# Reading a nanobody interface on a DUF3126 domain, one edit at a time

The surface covered here is a patch of β-strand with the loops beside it, and it offers two kinds of chemistry. Its middle is greasy and aromatic. Around that middle lie charged residues, some positive and some negative. The target is a bacterial DUF3126 domain-containing protein, and the binder is a nanobody, a single antibody domain that reaches its target mainly through three loops, CDR1, CDR2 and CDR3. Every structure and every outcome below was computed by a model, and none was measured in the laboratory.

Target sequence: MAFEKAEIVKIQDYLQKKFGNPGITLRDRKVEDSMEVLINGEFIAVIYKDVDEGETSYDLNMSILDIDVDGE

Starting nanobody sequence: QVQLQESGGGLVQPGGSLRLSCAASGSGYSINDSGWYRQTPGNQRELVATILGNGRIKYADSLKGRFTISRENAENTVYLQMNSLKPEDTAIYYCKYEFWLSGRGLEDYWGQGTQVTVSS

Residues are numbered sequentially along each chain, not by an antibody scheme. In the starting design, Trp100 of CDR3 fills the greasy middle, packing on the target's Phe43, Ile44, Ala45, Val46, Met62 and Ser63. Leu106 adds to the packing on Phe43. Around them, the binder's Asp33 and Glu98 form salt bridges with the target's Arg29, Asp108 pairs with Lys30, Arg56 with Asp50, and Lys58 with Glu32 and Asp33. The target's Tyr48 touches both CDR1 and CDR2. Both chains have an Asp33, so watch which one is meant.

Each design edits the template, the best design so far. An edit is carried forward only if the result is predicted to bind better.

1. The first design changes two neighbors in CDR3, R104L + G105E. Following this edit, the binder is predicted to bind the target more strongly, so it becomes the template. Arg104 had no steady partner, whereas Leu104 packs on the target's Ile44, Met62 and Ile64. Glu105 finds no steady contact. Gly103 gains a backbone hydrogen bond to Asp68, while Trp100 loses Ile44 and Asp108 loses Lys30. A likely reason for the gain is that a greasy side chain suits this greasy spot better than a charged one.

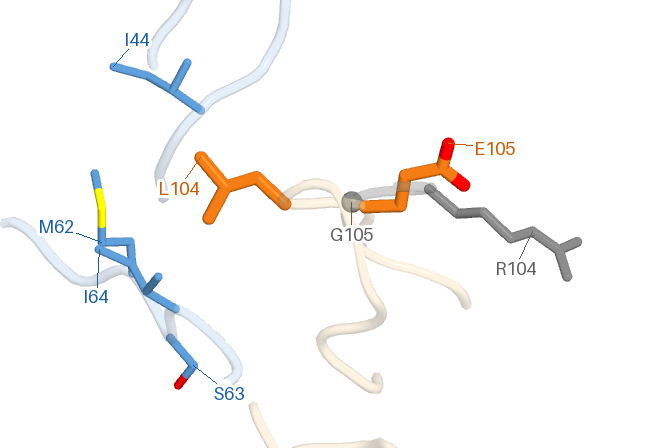
R104L + G105E beside the target's Ile44, Met62, Ser63 and Ile64, with the old side chains gray, the new ones orange and the target's residues blue. The close-ups each come from a single predicted structure, whose polar contacts are dashed; the text follows the consensus of the predictions, so the two can differ.

2. The next design pairs a CDR2 edit with a CDR3 edit, L52Y + L101F. Quick pass on L52Y + L101F: it is predicted to help binding, and both changes join the template. Leu52 packed only on the target's Tyr48. Tyr52 keeps that contact, adds packing on Val31 and Asp33, and hydrogen-bonds to Asp33. Residue 101 lies at the edge, grazing Leu65 both before and after. The new contacts suggest that Tyr52 matters more, since tyrosine is both aromatic and polar, but the two edits were not separated.

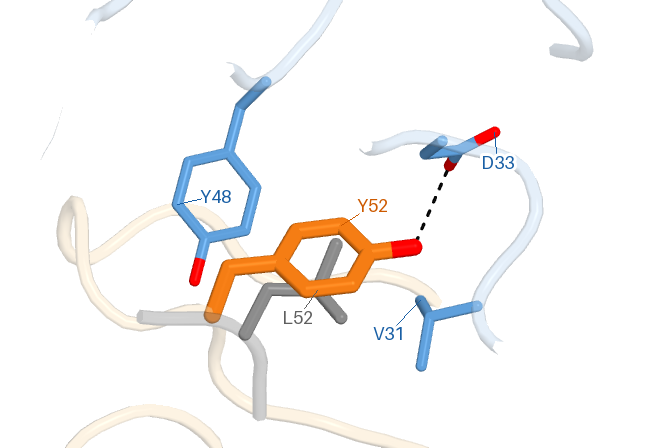
L52Y beside the target's Val31, Asp33 and Tyr48.

3. This design edits CDR1 and CDR2 together, G28E + N54W. Under G28E + N54W, the predicted affinity of this binder moves sharply downward, and the template stays as it was. Gly28 only grazes the target's Leu65, but Asn54 packs on Tyr48 and Asp59 and hydrogen-bonds to Asp59. The model cannot place the edited binder reliably, so there are no new contacts to compare. One plausible cost is the hydrogen bond to Asp59, which tryptophan's large, mostly greasy side chain is poorly suited to replace.

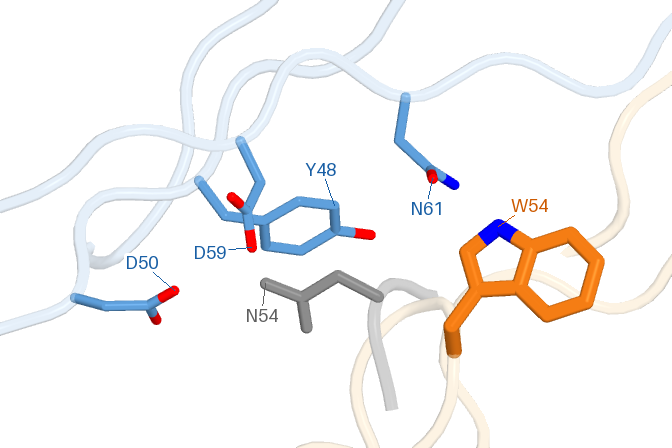
N54W laid onto the earlier design's pose, beside the target's Tyr48, Asp50, Asp59 and Asn61.

4. Two CDR1 positions change here, G28L + D33Q. Following this edit, the binder is predicted to bind the target far more weakly, and the template is kept. In the template, Asp33 forms a salt bridge with the target's Arg29, and it also hydrogen-bonds to and packs on Tyr48. The edited complex has no dependable pose. Glutamine is polar but uncharged, so losing the charge opposite Arg29 probably contributes.

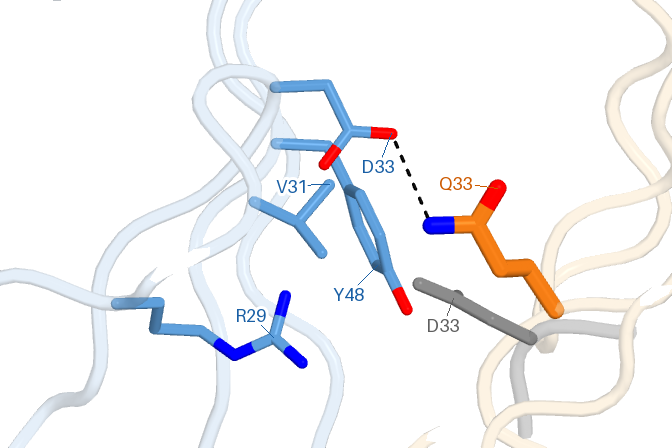
D33Q beside the target's Arg29, Val31, Asp33 and Tyr48.

5. The same CDR1 aspartate is edited along with a CDR3 serine, D33P + S102R. Quick pass on D33P + S102R: it is predicted to hurt binding badly, so neither change is carried forward. Ser102 had hydrogen-bonded to the target's Asp68, and Asp33 had held Arg29 and Tyr48. The model settles on no trustworthy arrangement for the new pair. Proline cannot supply the lost negative charge, which may be part of the cost. What Arg102 does by itself remains unknown.

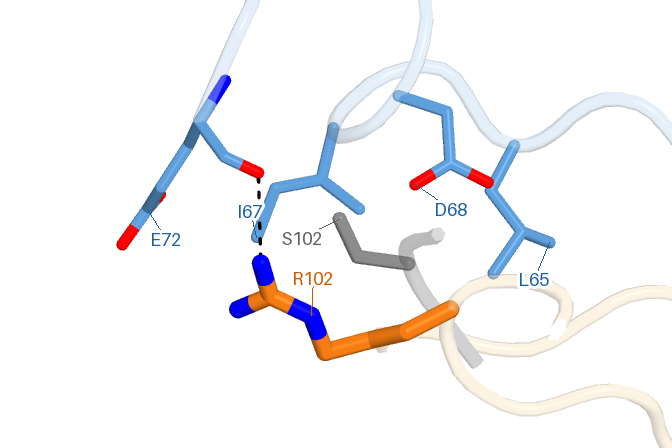
S102R beside the target's Leu65, Ile67, Asp68 and Glu72.

6. Here a CDR1 edit meets a return to arginine in CDR3, N32L + L104R. Under N32L + L104R, the predicted affinity of this binder moves sharply downward, and the template does not change. Asn32 gives up its hydrogen bond to the target's Tyr48, and Leu32 packs on Val46 and Tyr48 instead. Arg104 forms a salt bridge with Glu42 and packs on Phe43, but the packing on Ile44 and Met62 is gone. Trp100 trades Val46 for Ile44. The new salt bridge apparently does not repay what the pair loses.

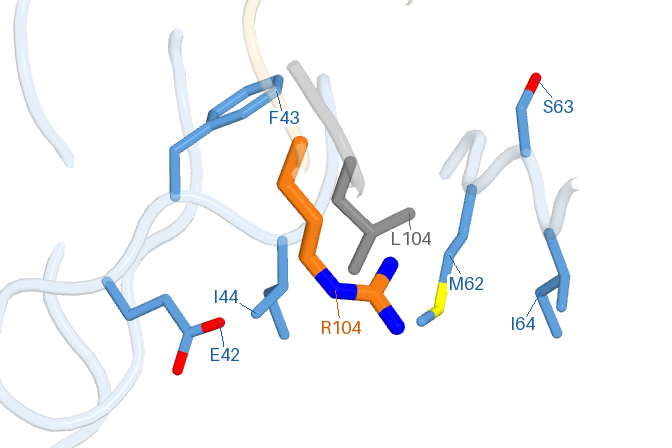
L104R beside the target's Glu42, Phe43, Ile44, Met62, Ser63 and Ile64.

7. Two aromatic residues shrink in this design, Y52L + W100V. Following this edit, the binder is predicted to bind the target far more weakly, so the template stands. Trp100 packed on five target residues: Phe43, Ala45, Val46, Met62 and Ser63. Val100 keeps only Ser63. Leu52 retains Tyr48 but loses Val31 and Asp33. Asn32 gains a hydrogen bond to Asn61 and Leu106 packs on Glu36, yet valine is probably too small to cover the surface that tryptophan did.

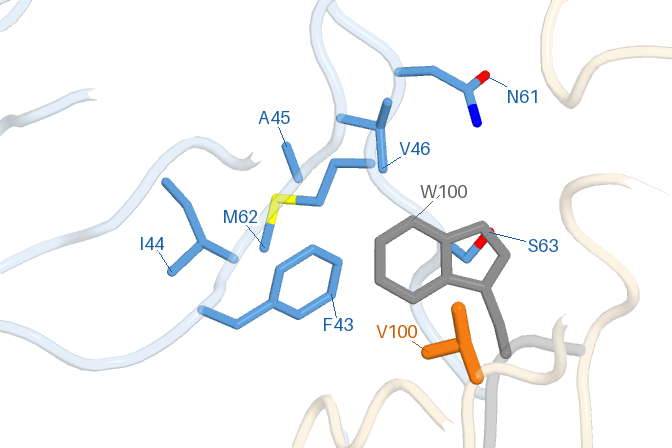
W100V beside the target's Phe43, Ile44, Ala45, Val46, Asn61, Met62 and Ser63.

8. Two glycines gain side chains, G53S + G103E. Quick pass on G53S + G103E: it is predicted to hurt binding, and the template is unchanged. Gly53 made a backbone hydrogen bond to the target's Tyr48. Ser53 also hydrogen-bonds to Tyr48 and packs on it, while nearby Asn54 loses its own packing there. Residue 103 keeps its backbone hydrogen bond to Asp68. The new glutamate, however, brings a negative charge close to that aspartate, and repulsion between them may explain some of the loss.

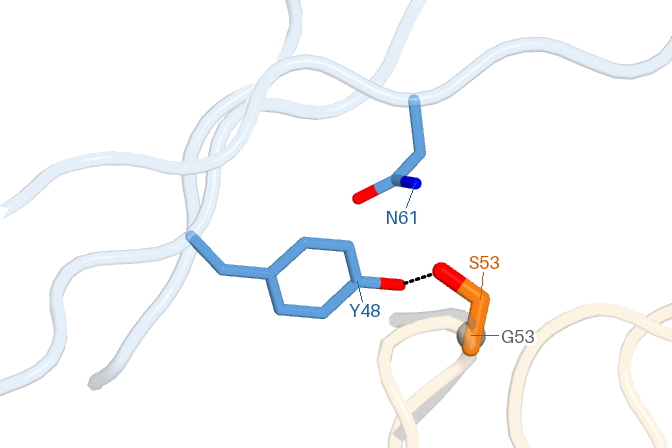
G53S beside the target's Tyr48 and Asn61.

9. Two acidic residues become greasy ones, D33I + D108A. Under D33I + D108A, the predicted affinity of this binder moves sharply downward, and neither edit is kept. Ile33 still packs on the target's Tyr48 but has no salt bridge with Arg29, and Ala108 loses the one with Lys30. Tyr52 also lets go of Val31 and Asp33, while Tyr37 gains a hydrogen bond to Glu32. The simplest inference is that two positive target residues have lost their negative partners.

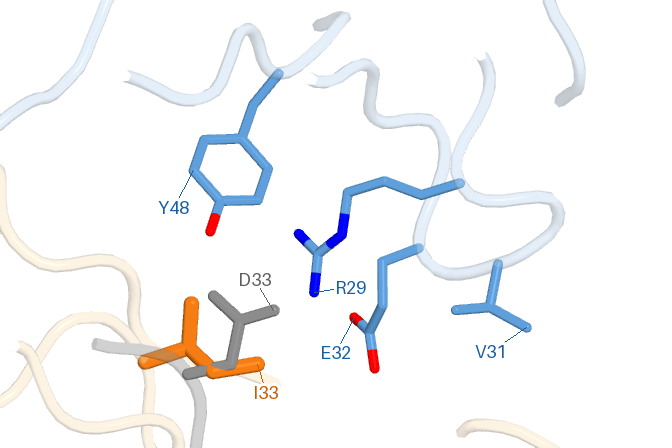
D33I beside the target's Arg29, Val31, Glu32 and Tyr48.

10. This design joins a CDR1 edit to a CDR3 edit, N32F + E98G. Following this edit, the binder is predicted to bind the target far more weakly, and the template remains. Phe32 gains packing on the target's Val46, Tyr48 and Asn61 but loses the hydrogen bond to Tyr48. Gly98 cannot hold Arg29. The binder's Asp33 also loses Arg29 and Tyr48 and ends up near the target's Asp33, while the binder's Lys96 sits near Arg29. Like charges now face each other in both places, a likely penalty.

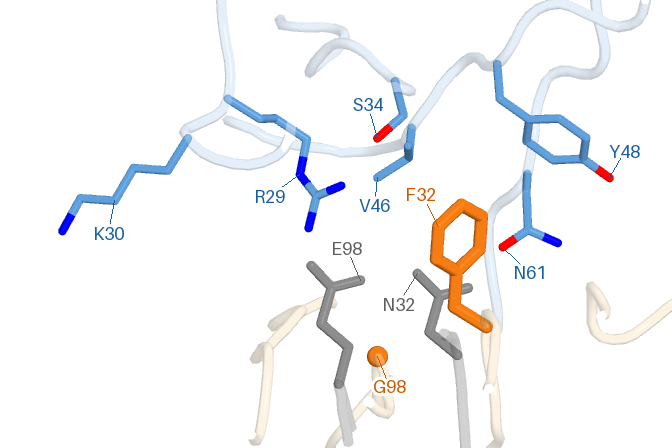
N32F + E98G beside the target's Arg29, Lys30, Ser34, Val46, Tyr48 and Asn61.

11. Two small changes in CDR1 come next, S30T + D33N. Quick pass on S30T + D33N: it is predicted to hurt binding badly, so the template carries on. Asn33 keeps the hydrogen bond to the target's Tyr48 and the packing on it, but not the salt bridge with Arg29. Thr30 loses the hydrogen bond to Ser63 and merely grazes Ser63 and Leu65. Asparagine is close to aspartate in size but has no charge, which again points to the charge as important, though Thr30 may share the blame.

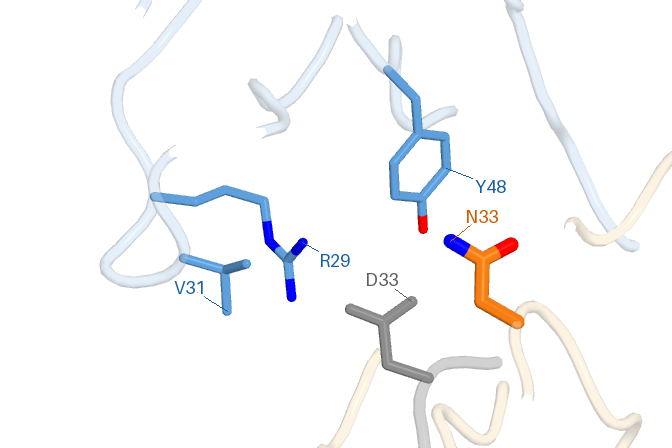
D33N beside the target's Arg29, Val31 and Tyr48.

12. One CDR1 and one CDR3 residue change, Y29T + L106R. Under Y29T + L106R, the predicted affinity of this binder moves sharply downward, and the template is retained. Tyr29 only skims the target's Leu65, whereas Leu106 packs on Phe43. No reliable pose emerges for the edited binder. Placing a charged arginine where leucine met an aromatic ring is a plausible cause.

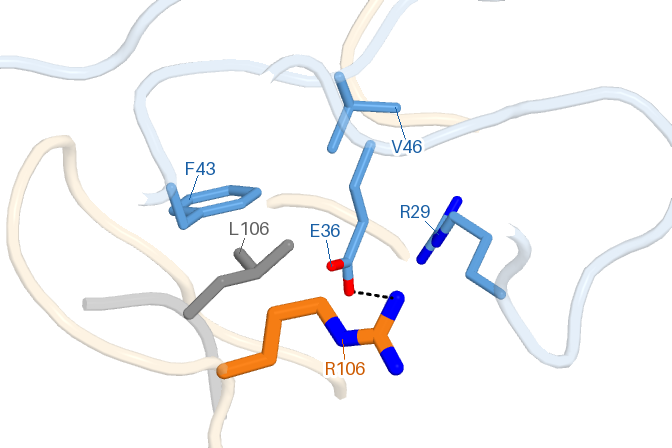
L106R beside the target's Arg29, Glu36, Phe43 and Val46.

13. Histidine goes in at two CDR1 positions, Y29H + D33H. Following this edit, the binder is predicted to bind the target far more weakly, and the template stays. Tyr29 had little contact to lose, but Asp33 had its salt bridge with the target's Arg29 and its contacts with Tyr48. The new complex cannot be modelled with confidence. Histidine is neutral or positive, so it cannot replace aspartate's negative charge beside Arg29.

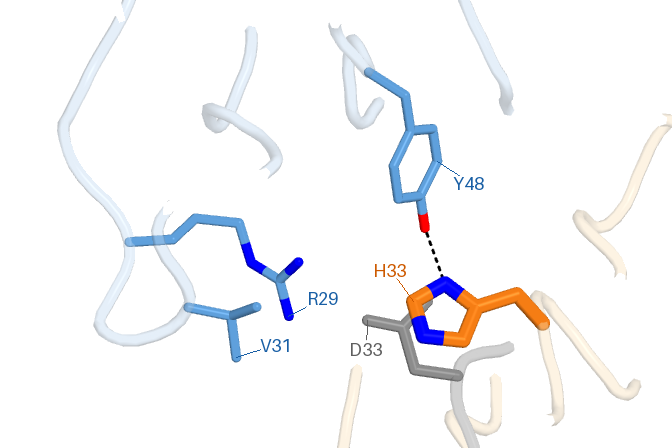
D33H beside the target's Arg29, Val31 and Tyr48.

14. This design edits CDR2 and CDR3, R56N + F101I. Quick pass on R56N + F101I: it is predicted to be binding-neutral, and with no gain to carry forward, the template is left alone. Arg56 packed on the target's Asp50 and formed a salt bridge with it, while Asn56 makes a hydrogen bond to it. Ile101 grazes Leu65 just as Phe101 did. Lys58 loses its salt bridge with Asp33, and Leu104 gains packing on Ile64. A polar side chain that still reaches Asp50 may be enough here.

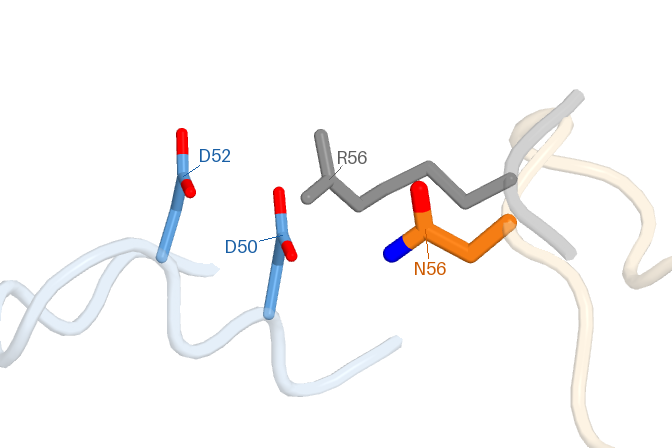
R56N beside the target's Asp50 and Asp52.

15. Residue 33 is edited together with Tyr52, D33F + Y52L. Under D33F + Y52L, the predicted affinity of this binder moves sharply downward, and neither change enters the template. Phe33 packs on the target's Val31 but loses Arg29 and Tyr48. Leu52 keeps Tyr48 and gives up Val31, Asp33 and the hydrogen bond to Asp33. Greasy contact does not seem to make up for the polar and charged partners lost at both positions.

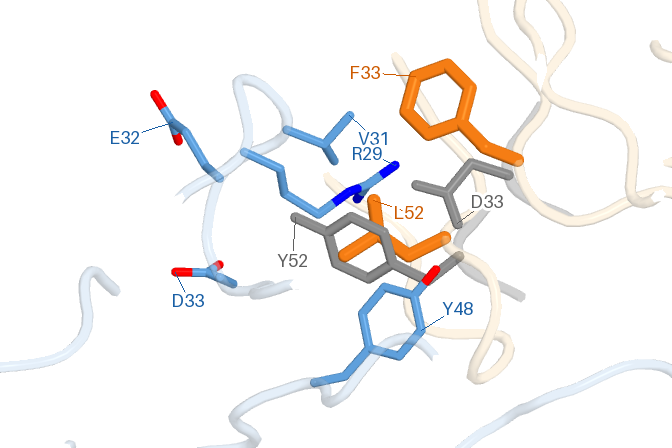
D33F + Y52L beside the target's Arg29, Val31, Glu32, Asp33 and Tyr48.

16. A large aromatic enters CDR1 while CDR2 loses a charge, G28W + R56I. Following this edit, the binder is predicted to bind the target far more weakly, and the template holds. Arg56 had paired with the target's Asp50, and Gly28 had barely met Leu65. The model offers no dependable pose, so the contacts cannot say which edit did the damage. Isoleucine, though, can neither pair with nor hydrogen-bond to Asp50 through its side chain.

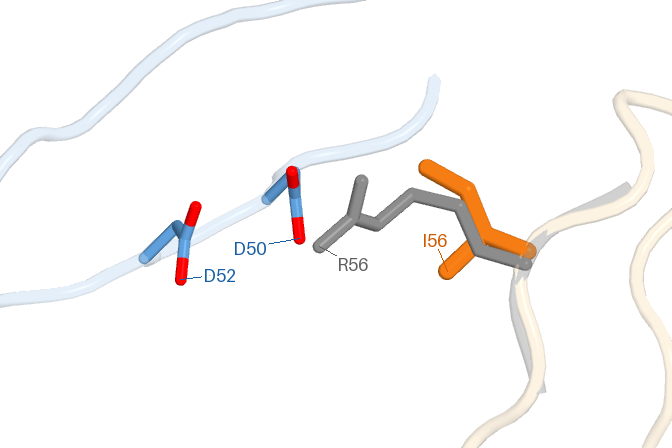
R56I beside the target's Asp50 and Asp52.

17. Leucine returns at position 32, now with glycine in CDR3, N32L + L104G. Quick pass on N32L + L104G: it is predicted to hurt binding badly, and the template is unaltered. Leu32 packs on the target's Val46 but loses the hydrogen bond to Tyr48. Gly104 just touches Phe43, where Leu104 had packed on Ile44 and Met62. Trp100 again swaps Val46 for Ile44. With no side chain, glycine leaves greasy surface uncovered, a probable part of the loss.

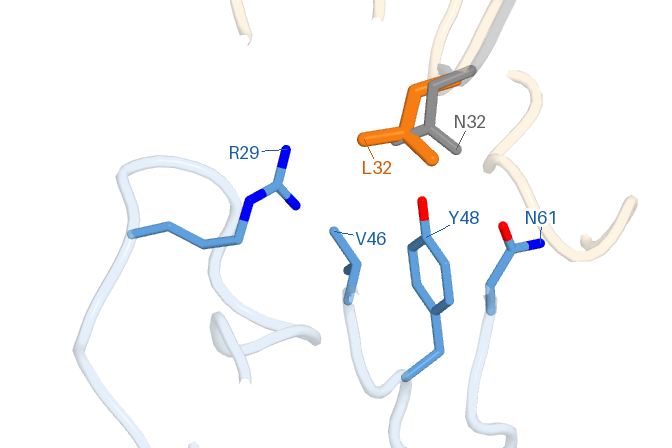
N32L beside the target's Arg29, Val46, Tyr48 and Asn61.

18. This design edits CDR1 and CDR3, N32Y + L106Q. Under N32Y + L106Q, the predicted affinity of this binder moves sharply downward, and the template is not replaced. Asn32 had hydrogen-bonded to the target's Tyr48, and Leu106 had packed on Phe43. No trustworthy pose is found for the pair. Glutamine is more polar than leucine and so probably a poorer match for Phe43, but the effect of Tyr32 cannot be separated from it.

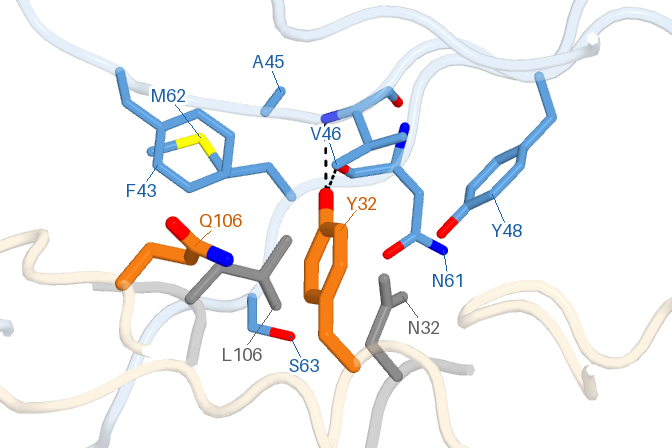
N32Y + L106Q beside the target's Phe43, Ala45, Val46, Tyr48, Asn61, Met62 and Ser63.

The best design overall is the template formed in the second paragraph, carrying R104L + G105E + L52Y + L101F. It is predicted to bind far more strongly than the starting nanobody, and its modelled interface is confident.

Final nanobody sequence: QVQLQESGGGLVQPGGSLRLSCAASGSGYSINDSGWYRQTPGNQRELVATIYGNGRIKYADSLKGRFTISRENAENTVYLQMNSLKPEDTAIYYCKYEFWFSGLELEDYWGQGTQVTVSS

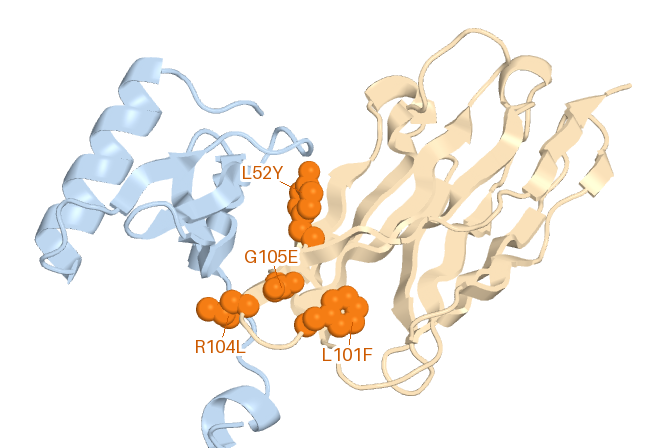
The whole final complex, with the target pale blue, the binder pale orange and the side chains that differ from the start shown as orange spheres.

What does this target want from a binder? The predictions favor a greasy center within a ring of matched charges. At the center, position 100 calls for a large aromatic, and tryptophan covers Phe43, Ala45, Val46 and Met62. Position 104 favors leucine, since designs with arginine or glycine there fare far worse, though always alongside a change at Asn32. Position 106 also appears to want a greasy side chain against Phe43.

Around the center, the firmest lesson is the binder's Asp33. Six different replacements, polar, greasy and aromatic, all came with a large predicted loss. Each had a partner edit, but the shared feature is a missing negative charge opposite Arg29. Glu98 and Asp108 probably serve the same purpose toward Arg29 and Lys30. Facing Asp50, position 56 seems to accept arginine or asparagine, while isoleucine is doubtful.

Tyr48 and its neighbors reward side chains that mix polarity with contact: tyrosine at 52, and asparagine at 32 and 54. Larger or greasier residues at 32 gained packing in some models but never a better prediction. Near Asp68, avoid adding negative charge, and keep Ser102 unless there is good reason to change it. Gly28 and Tyr29 touch little, yet every design that altered them did far worse, always with a second edit, so leaving them alone is the cautious choice.